A binder for this Streptomycetaceae cold-shock protein has to cover a sheet of exposed aromatic rings while accommodating the charged side chains around its rim. The effects described here come from predicted structures and computed rankings, and real binding may differ.

Target sequence: MSYDNKAEGQVKWFNSEKGFGFIAQDSEPDKPLPDVFVHYSAIIVEPGKYRELVDGQRVRFLITRGQKGLQAEEVEPLSKPVQGAHHRH

Starting binder, a 74-residue minibinder: SEPLSPAEEVELRRLKRELRRLVRRVMRYVGRGLTKREYQIARYAAMAAREYNDLDIMRDLIDMNRKILRRLRQ

Backbone model:
């Protein structure tokens, strides 16, 4: 059970050519959290989809801490792209 | 936890210095053709030089900032 270990945040930028980027963790104003490196191999995607992220995308992820720095693992997009469905409620 | 070798520590310091130098050169183009995305890449490269001790990350960020400079000088 790993739900207590998961963080959430937004992608600050992701470079598809290099296959990496950075995630800003959600945090309370008085408890800032460091940004976290993400490599494409850590991204969970549906079969047939590219392992990539877009700037501003909401994500959930595990954080691994080591001497090289913080890295995101098991990075999961929190919302699917909303296609041009034009619905009113 | 395995510390970096003495040779890796020397290389890491060299790469961080080079990356910081490149970022300063990129930032001279604020208002002179530097895009918002390129600005964010350079800004996060400076942060990475302070917060990360990964040779591959430093090398990739150096390459990205060199590409930005090449675009700006064309």
């Amino acid at each position: 059970m790993s739900y207590d270990n998961k963080a959430e945040g937004q992608v600050k930028w992701f470079n598809s050519e290099k296959g990496f980027g950075f995630i800003a963790q959600d945090s309370e104003p008085d408890k800032p959290l460091p940004d976290v490196f993400v490599h494409y191999s850590a991204i969970i995607v549906e079969p047939g989809k590219y392992r990539e992220l877009v700037d501003g995308q909401r994500v959930r992820f595990l954080i691994t801490r080591g001497q090289k720095g913080l890295q995101a693992e098991e990075v999961e997009p929190l919302s699917k792209p909303v296609q041009g469905a034009h619905h009113r409620h | 936890s395995e510390p970096l070798s003495p040779a890796e520590e020397v290389e890491l310091r060299r790469l961080k210095r080079e990356l910081r130098r490149l970022v300063r050169r990129v930032m001279r183009y604020v208002g002179r053709g530097l895009t918002k995305r390129e600005y964010q890449i350079a800004r996060y490269a400076a942060m990475a030089a302070r917060e990360y001790n990964d040779l591959d990350i430093m090398r990739d960020l150096i390459d990205m900032n060199r590409k930005i400079l090449r675009r700006l000088r064309q």

The binder's second and third helices and their connecting loop lie over the target's Trp13, Phe20, Phe22 and Phe37, which are bordered by Lys12, Lys18, Asp35 and Lys68. Each mutant is compared with the parent sequence, meaning the best design so far.

## Mutant 1: Asp60Glu

With Asp60Glu, the binder's predicted affinity falls. In helix 3, Asp60 rests against the target's Phe20 and forms a salt bridge with its Lys18. Glutamate keeps the charge and adds a methylene, but the mutant cannot be placed with confidence, so the cause is unclear.

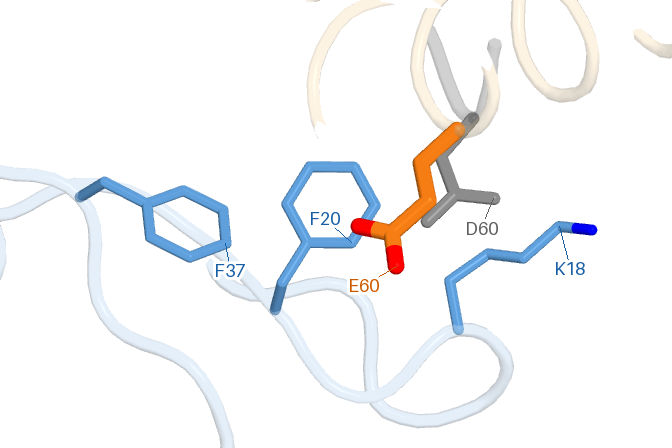
Asp60Glu, with the old side chain in gray, the new one in orange and the target's Lys18, Phe20 and Phe37 in blue. In every panel, a dashed line is a polar contact in that particular model; the text counts only contacts that most of the models share.

## Mutant 2: Gln40Asn

The verdict on Gln40Asn is a roughly equivalent binder, by prediction. Either amide at this helix 2 position only grazes the target's Trp13. The parent sequence stands.

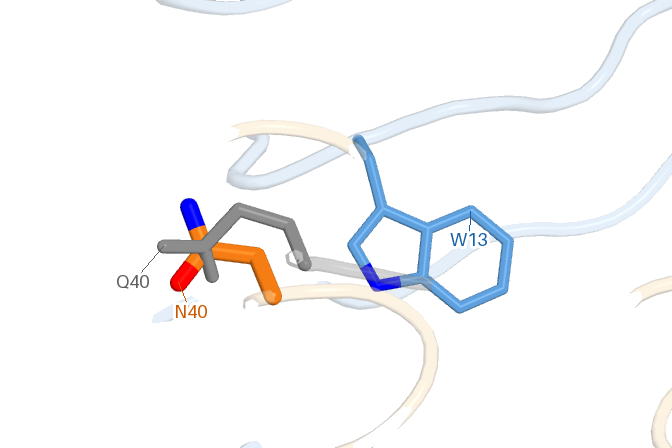
Gln40Asn beside the target's Trp13.

## Mutant 3: Ile57Leu

The model suggests that Ile57Leu greatly enhances recognition of the target. From helix 3, isoleucine reaches only the target's Phe37, whereas leucine also meets Phe20 and Phe22. Branching one carbon farther from the backbone probably lets the same hydrophobic volume cover more of the rings. Leu57 is carried forward.

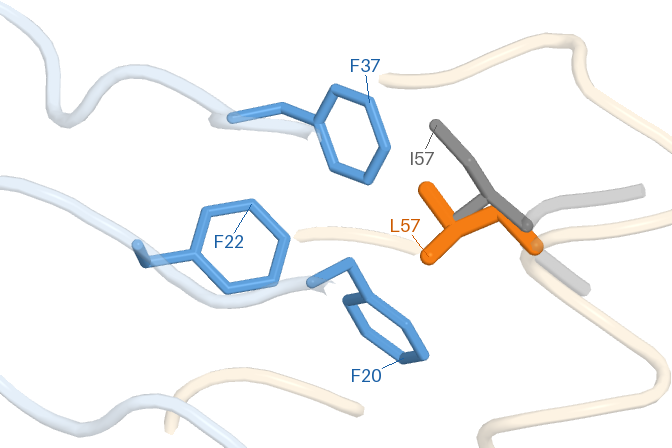
Ile57Leu with the target's Phe20, Phe22 and Phe37.

## Mutant 4: Glu51Leu

Compared with the parent sequence, Glu51Leu shows a large loss of predicted affinity. Both side chains, at the end of helix 2, merely brush the target's Lys68 and Gly69. The lost charge may matter, but the contacts offer no explanation.

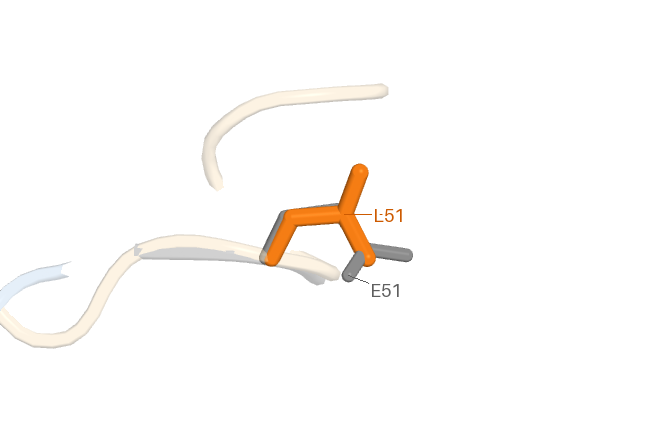
Glu51Leu, with no target residue near enough to draw.

## Mutant 5: Arg43Asp

Arg43Asp is modelled as a much worse binder. Neither residue at this helix 2 position keeps contact with the target, yet the neighboring Tyr44 loses its packing and hydrogen bond with the target's Asp35. The new negative charge may disfavor approach to that carboxylate.

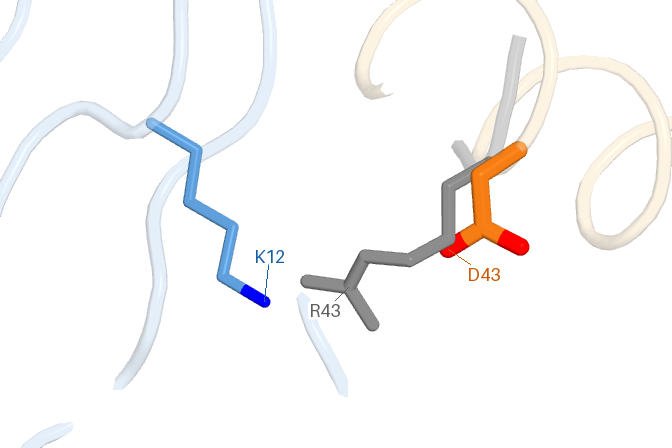
Arg43Asp with the target's Lys12.

## Mutant 6: Leu4Lys and Gln40His

Leu4Lys with Gln40His gives a steep drop in computed affinity. Position 4, in the N-terminal loop, stays off the target, although the adjacent Pro3 no longer rests on the target's Gln67. In this parent, Gln40 has a backbone hydrogen bond with the target's Trp13, which histidine only skims. Either mutation could be responsible.

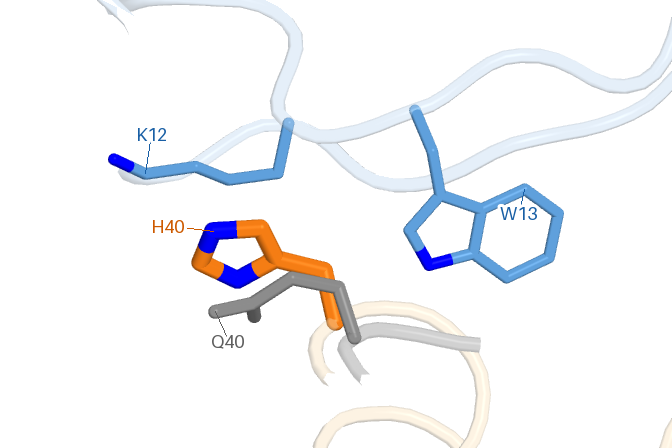
Gln40His with the target's Lys12 and Trp13.

## Mutant 7: Glu51Gln and Leu57Ile

Should the binder carry Glu51Gln and Leu57Ile, its affinity is expected to fall sharply. No reliable arrangement of the complex emerges. Restoring isoleucine presumably gives up leucine's wider aromatic contact, but neutralizing Glu51 may contribute too.

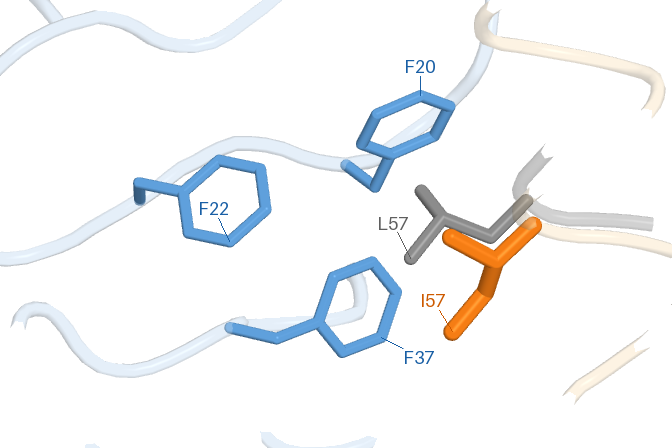
Leu57Ile with the target's Phe20, Phe22 and Phe37.

## Mutant 8: Pro3Lys and Asp54Lys

For Pro3Lys with Asp54Lys, the predicted verdict is a badly impaired binder. Lys3 keeps little of proline's contact with the target's Gln67. In the connecting loop, Lys54 still lies against the target's Lys68, and now reaches Phe37 and hydrogen-bonds to Gln71. The binder's Tyr52 and Asn53 also gain hydrogen bonds to the target backbone. Extra contacts are no guarantee, then, and positive charge beside Lys68 may outweigh them.

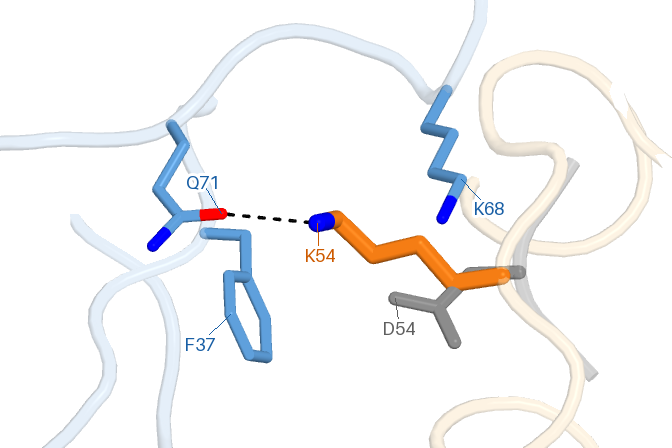
Asp54Lys with the target's Phe37, Lys68 and Gln71.

## Mutant 9: Pro3Asp and Glu51Arg

The model suggests that Pro3Asp with Glu51Arg strongly hinders recognition. Its placement is too uncertain to read contacts from. All three replacements of Glu51 remove the negative charge and fare poorly, though only leucine is tested alone.

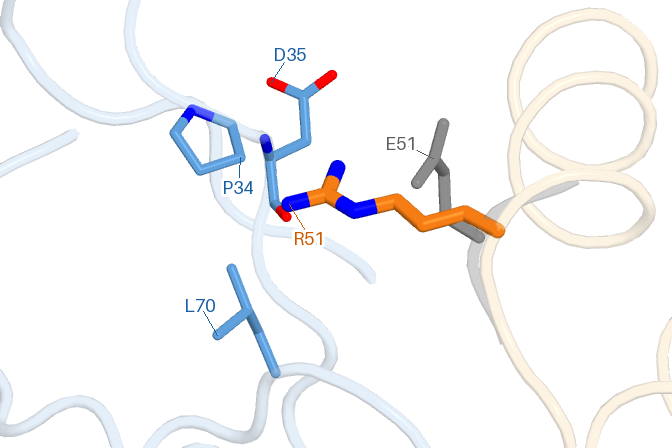
Glu51Arg laid onto the parent's pose, with the target's Pro34, Asp35 and Leu70.

## Mutant 10: Lys16Arg and Tyr44Asp

Relative to the parent sequence, Lys16Arg with Tyr44Asp shows a gain in predicted affinity. Position 16, in helix 1, makes no lasting target contact with either residue. Tyr44, in helix 2, lies against the target's Lys12, Trp13, Phe22 and Asp35, hydrogen-bonding to the last. Aspartate keeps those neighbors but trades that bond for a salt bridge to Lys12 and a hydrogen bond to Trp13, at the price of sitting near Asp35's like charge.

Elsewhere, the binder's Gln40 settles against the target's Lys12, Met47 meets Asp35, and Asn53 bonds to the Gln67 backbone, while Pro3 leaves Gln67. The new polar pairings are a plausible cause, although neither mutation is tested alone. Both are carried forward.

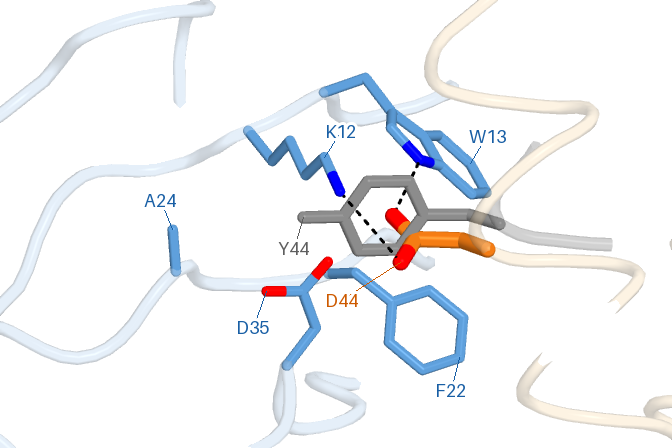
Tyr44Asp with the target's Lys12, Trp13, Phe22 and Asp35.

## Mutant 11: Ile41Met

Ile41Met is predicted to bind about as well as the parent sequence. Either hydrophobic side chain covers the target's Trp13 from helix 2. The binder's Lys67 also ceases to crowd the target's Lys18, without evident benefit, and Ile41 stays.

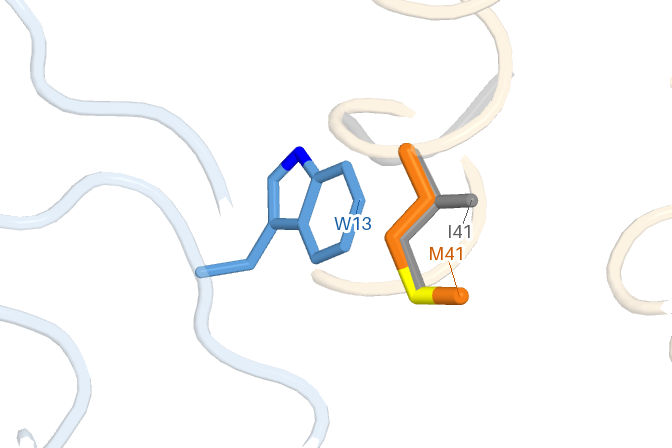
Ile41Met against the target's Trp13.

## Mutant 12: Ser1Ala and Asp60Asn

Ser1Ala with Asp60Asn leaves computed affinity about level. Position 1 hardly engages the target either way. Asn60 still lies against the target's Lys18 and Phe20 but gives up the salt bridge, which looks dispensable here, perhaps because the binder's Asp63 also pairs with Lys18. Neither mutation is kept.

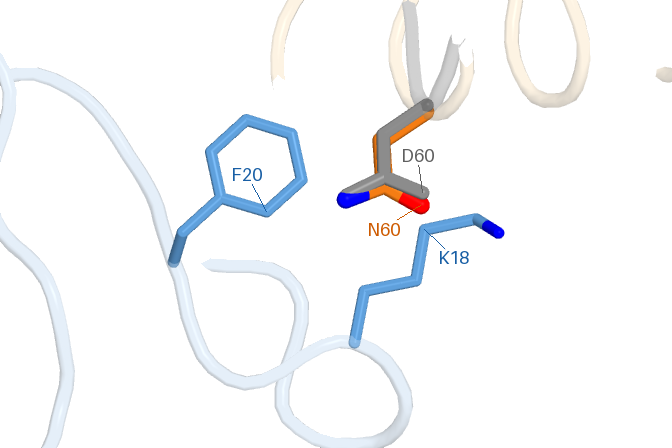
Asp60Asn with the target's Lys18 and Phe20.

## Mutant 13: Asp63Glu and Lys67Glu

Should the binder carry Asp63Glu and Lys67Glu, its affinity is expected to hold steady. In helix 3, Glu63 keeps the salt bridge to the target's Lys18 but loses the packing. Glu67 removes a like charge near that lysine without finding a partner. Small effects may cancel, and the parent sequence stands.

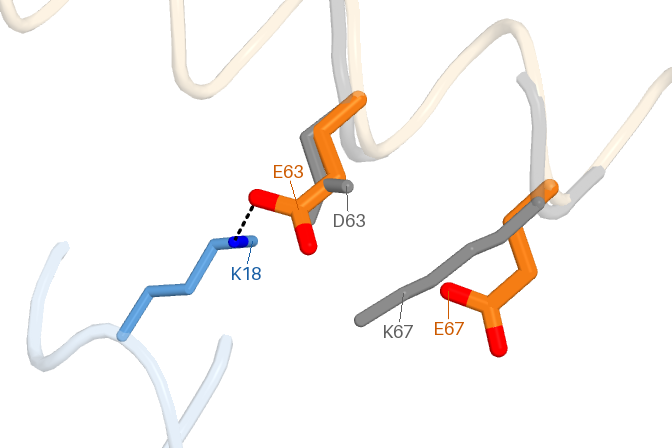
Asp63Glu and Lys67Glu with the target's Lys18.

## Mutant 14: Asp60Glu

On the current parent, the predicted verdict for Asp60Glu is an equivalent binder. Glutamate preserves both the salt bridge to the target's Lys18 and the packing on Phe20. Its earlier cost therefore seems to depend on the surrounding sequence. Asp60 stays.

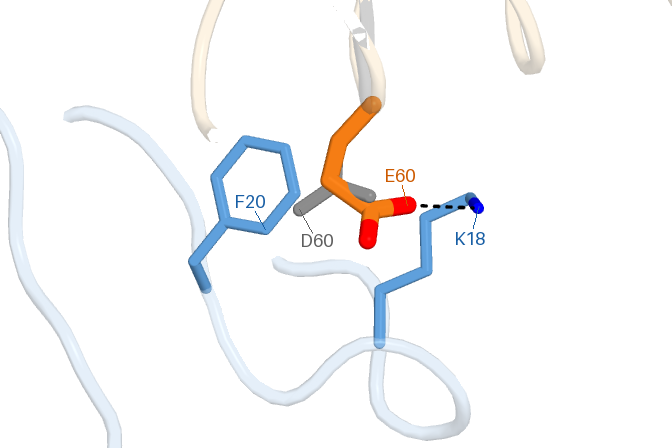
Asp60Glu with the target's Lys18 and Phe20.

## Mutant 15: Ser1Gln

The model suggests that Ser1Gln scarcely affects recognition. The longer N-terminal side chain grazes the target's Gly66 as well as Gln67 and Lys68, but takes no firm hold. It is not retained.

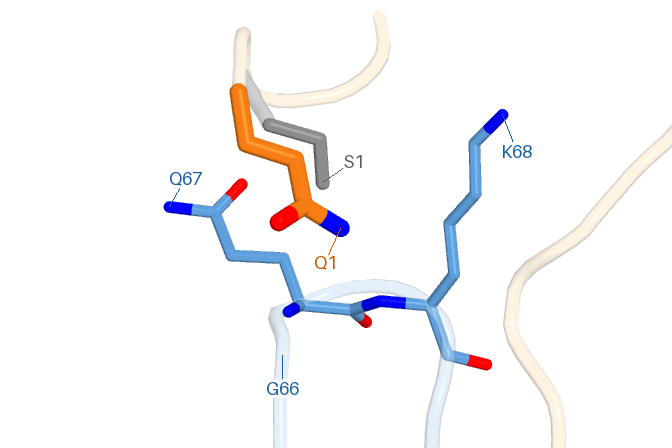
Ser1Gln with the target's Gly66, Gln67 and Lys68.

## Mutant 16: Asp44His and Leu61Arg

Against the parent sequence, Asp44His with Leu61Arg shows a large loss of predicted affinity. The mutant has no dependable docking position. Histidine removes the carboxylate paired with the target's Lys12, while arginine puts a charge where helix 3 covered the target's Trp13 and Phe20. Either could be costly.

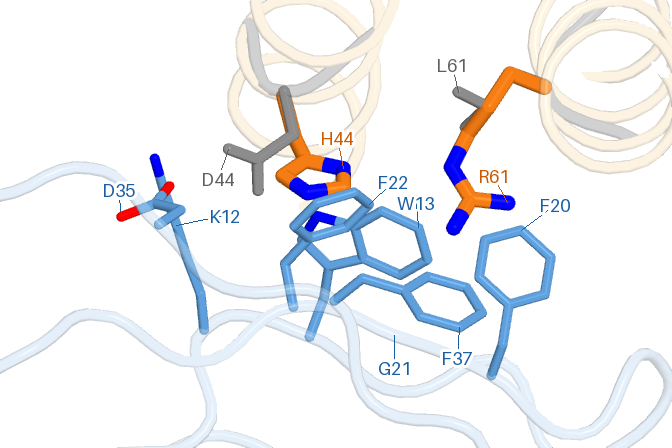
Asp44His and Leu61Arg laid onto the parent's pose, with target residues including Lys12, Trp13, Phe20 and Asp35.

## Mutant 17: Ala48Leu and Tyr52Phe

Ala48Leu with Tyr52Phe is modelled as a far worse binder. Leu48, in helix 2, packs against the target's Phe22 and Phe37, where alanine only brushed Phe22. In the loop, Phe52 lacks tyrosine's hydroxyl and loses the hydrogen bonds to the target backbone at Phe37 and Leu70. It keeps touching Phe37 and Gly69 but exchanges Phe22 and Leu70 for Lys68.

The binder's Asp44 loses packing on the target's Lys12 and Asp35, and Met47 leaves Asp35. New salt bridges from the binder's Asp54 and Lys67 to the target's Lys68 and Glu17 do not make up the difference. The missing hydroxyl, crowding by leucine, or both may be responsible.

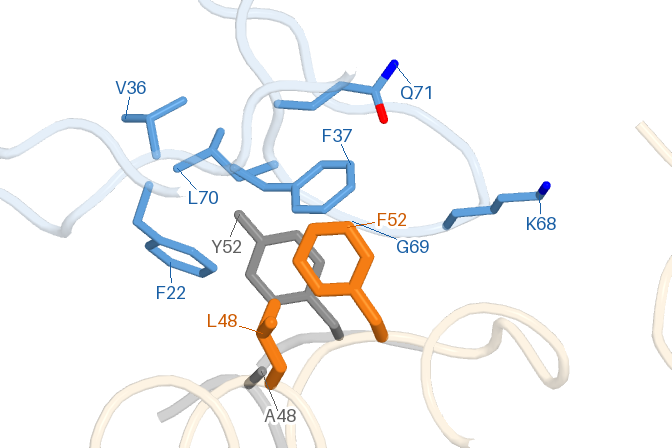
Ala48Leu and Tyr52Phe with target residues including Phe22, Phe37, Lys68 and Leu70.

## The resulting design

The best design is mutant 10, which carries Lys16Arg, Tyr44Asp and Ile57Leu. It is predicted to bind far better than the start, with a confidently modelled interface.

Final sequence: SEPLSPAEEVELRRLRRELRRLVRRVMRYVGRGLTKREYQIARDAAMAAREYNDLDLMRDLIDMNRKILRRLRQ

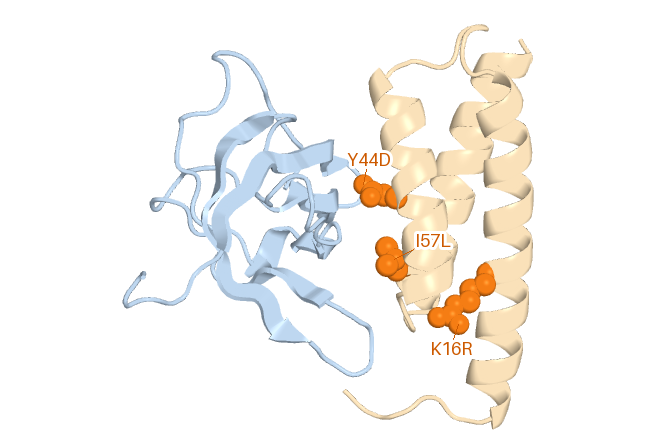
The final complex, with the target in pale blue, the binder in pale orange and the changed side chains as orange spheres.

## What this target wants

The predictions favor hydrophobic cover for the target's rings, supplied by binder positions 41, 47, 57, 61 and 64. Shape matters at 57, where leucine, resting on Phe20 and Phe37 in the final design, is the clearest single gain. At 41, isoleucine and methionine serve alike. The favored loop keeps Tyr52, which both packs and hydrogen-bonds, with a small residue nearby at 48.

Around the rim, the predictions favor polar partners: Asp44 for the target's Lys12 and Trp13, Arg37 for its Asp55, Asn53 for its loop backbone, and a carboxylate at 63 for Lys18. In the final background, position 60 tolerates aspartate, glutamate or asparagine. The predictions argue against replacing Glu51 or making position 43 acidic, although neither touches the target much. Less certainly, since these mutations come in pairs, they also disfavor positive charge at 54 or 61, and bulk at 48 combined with loss of the Tyr52 hydroxyl.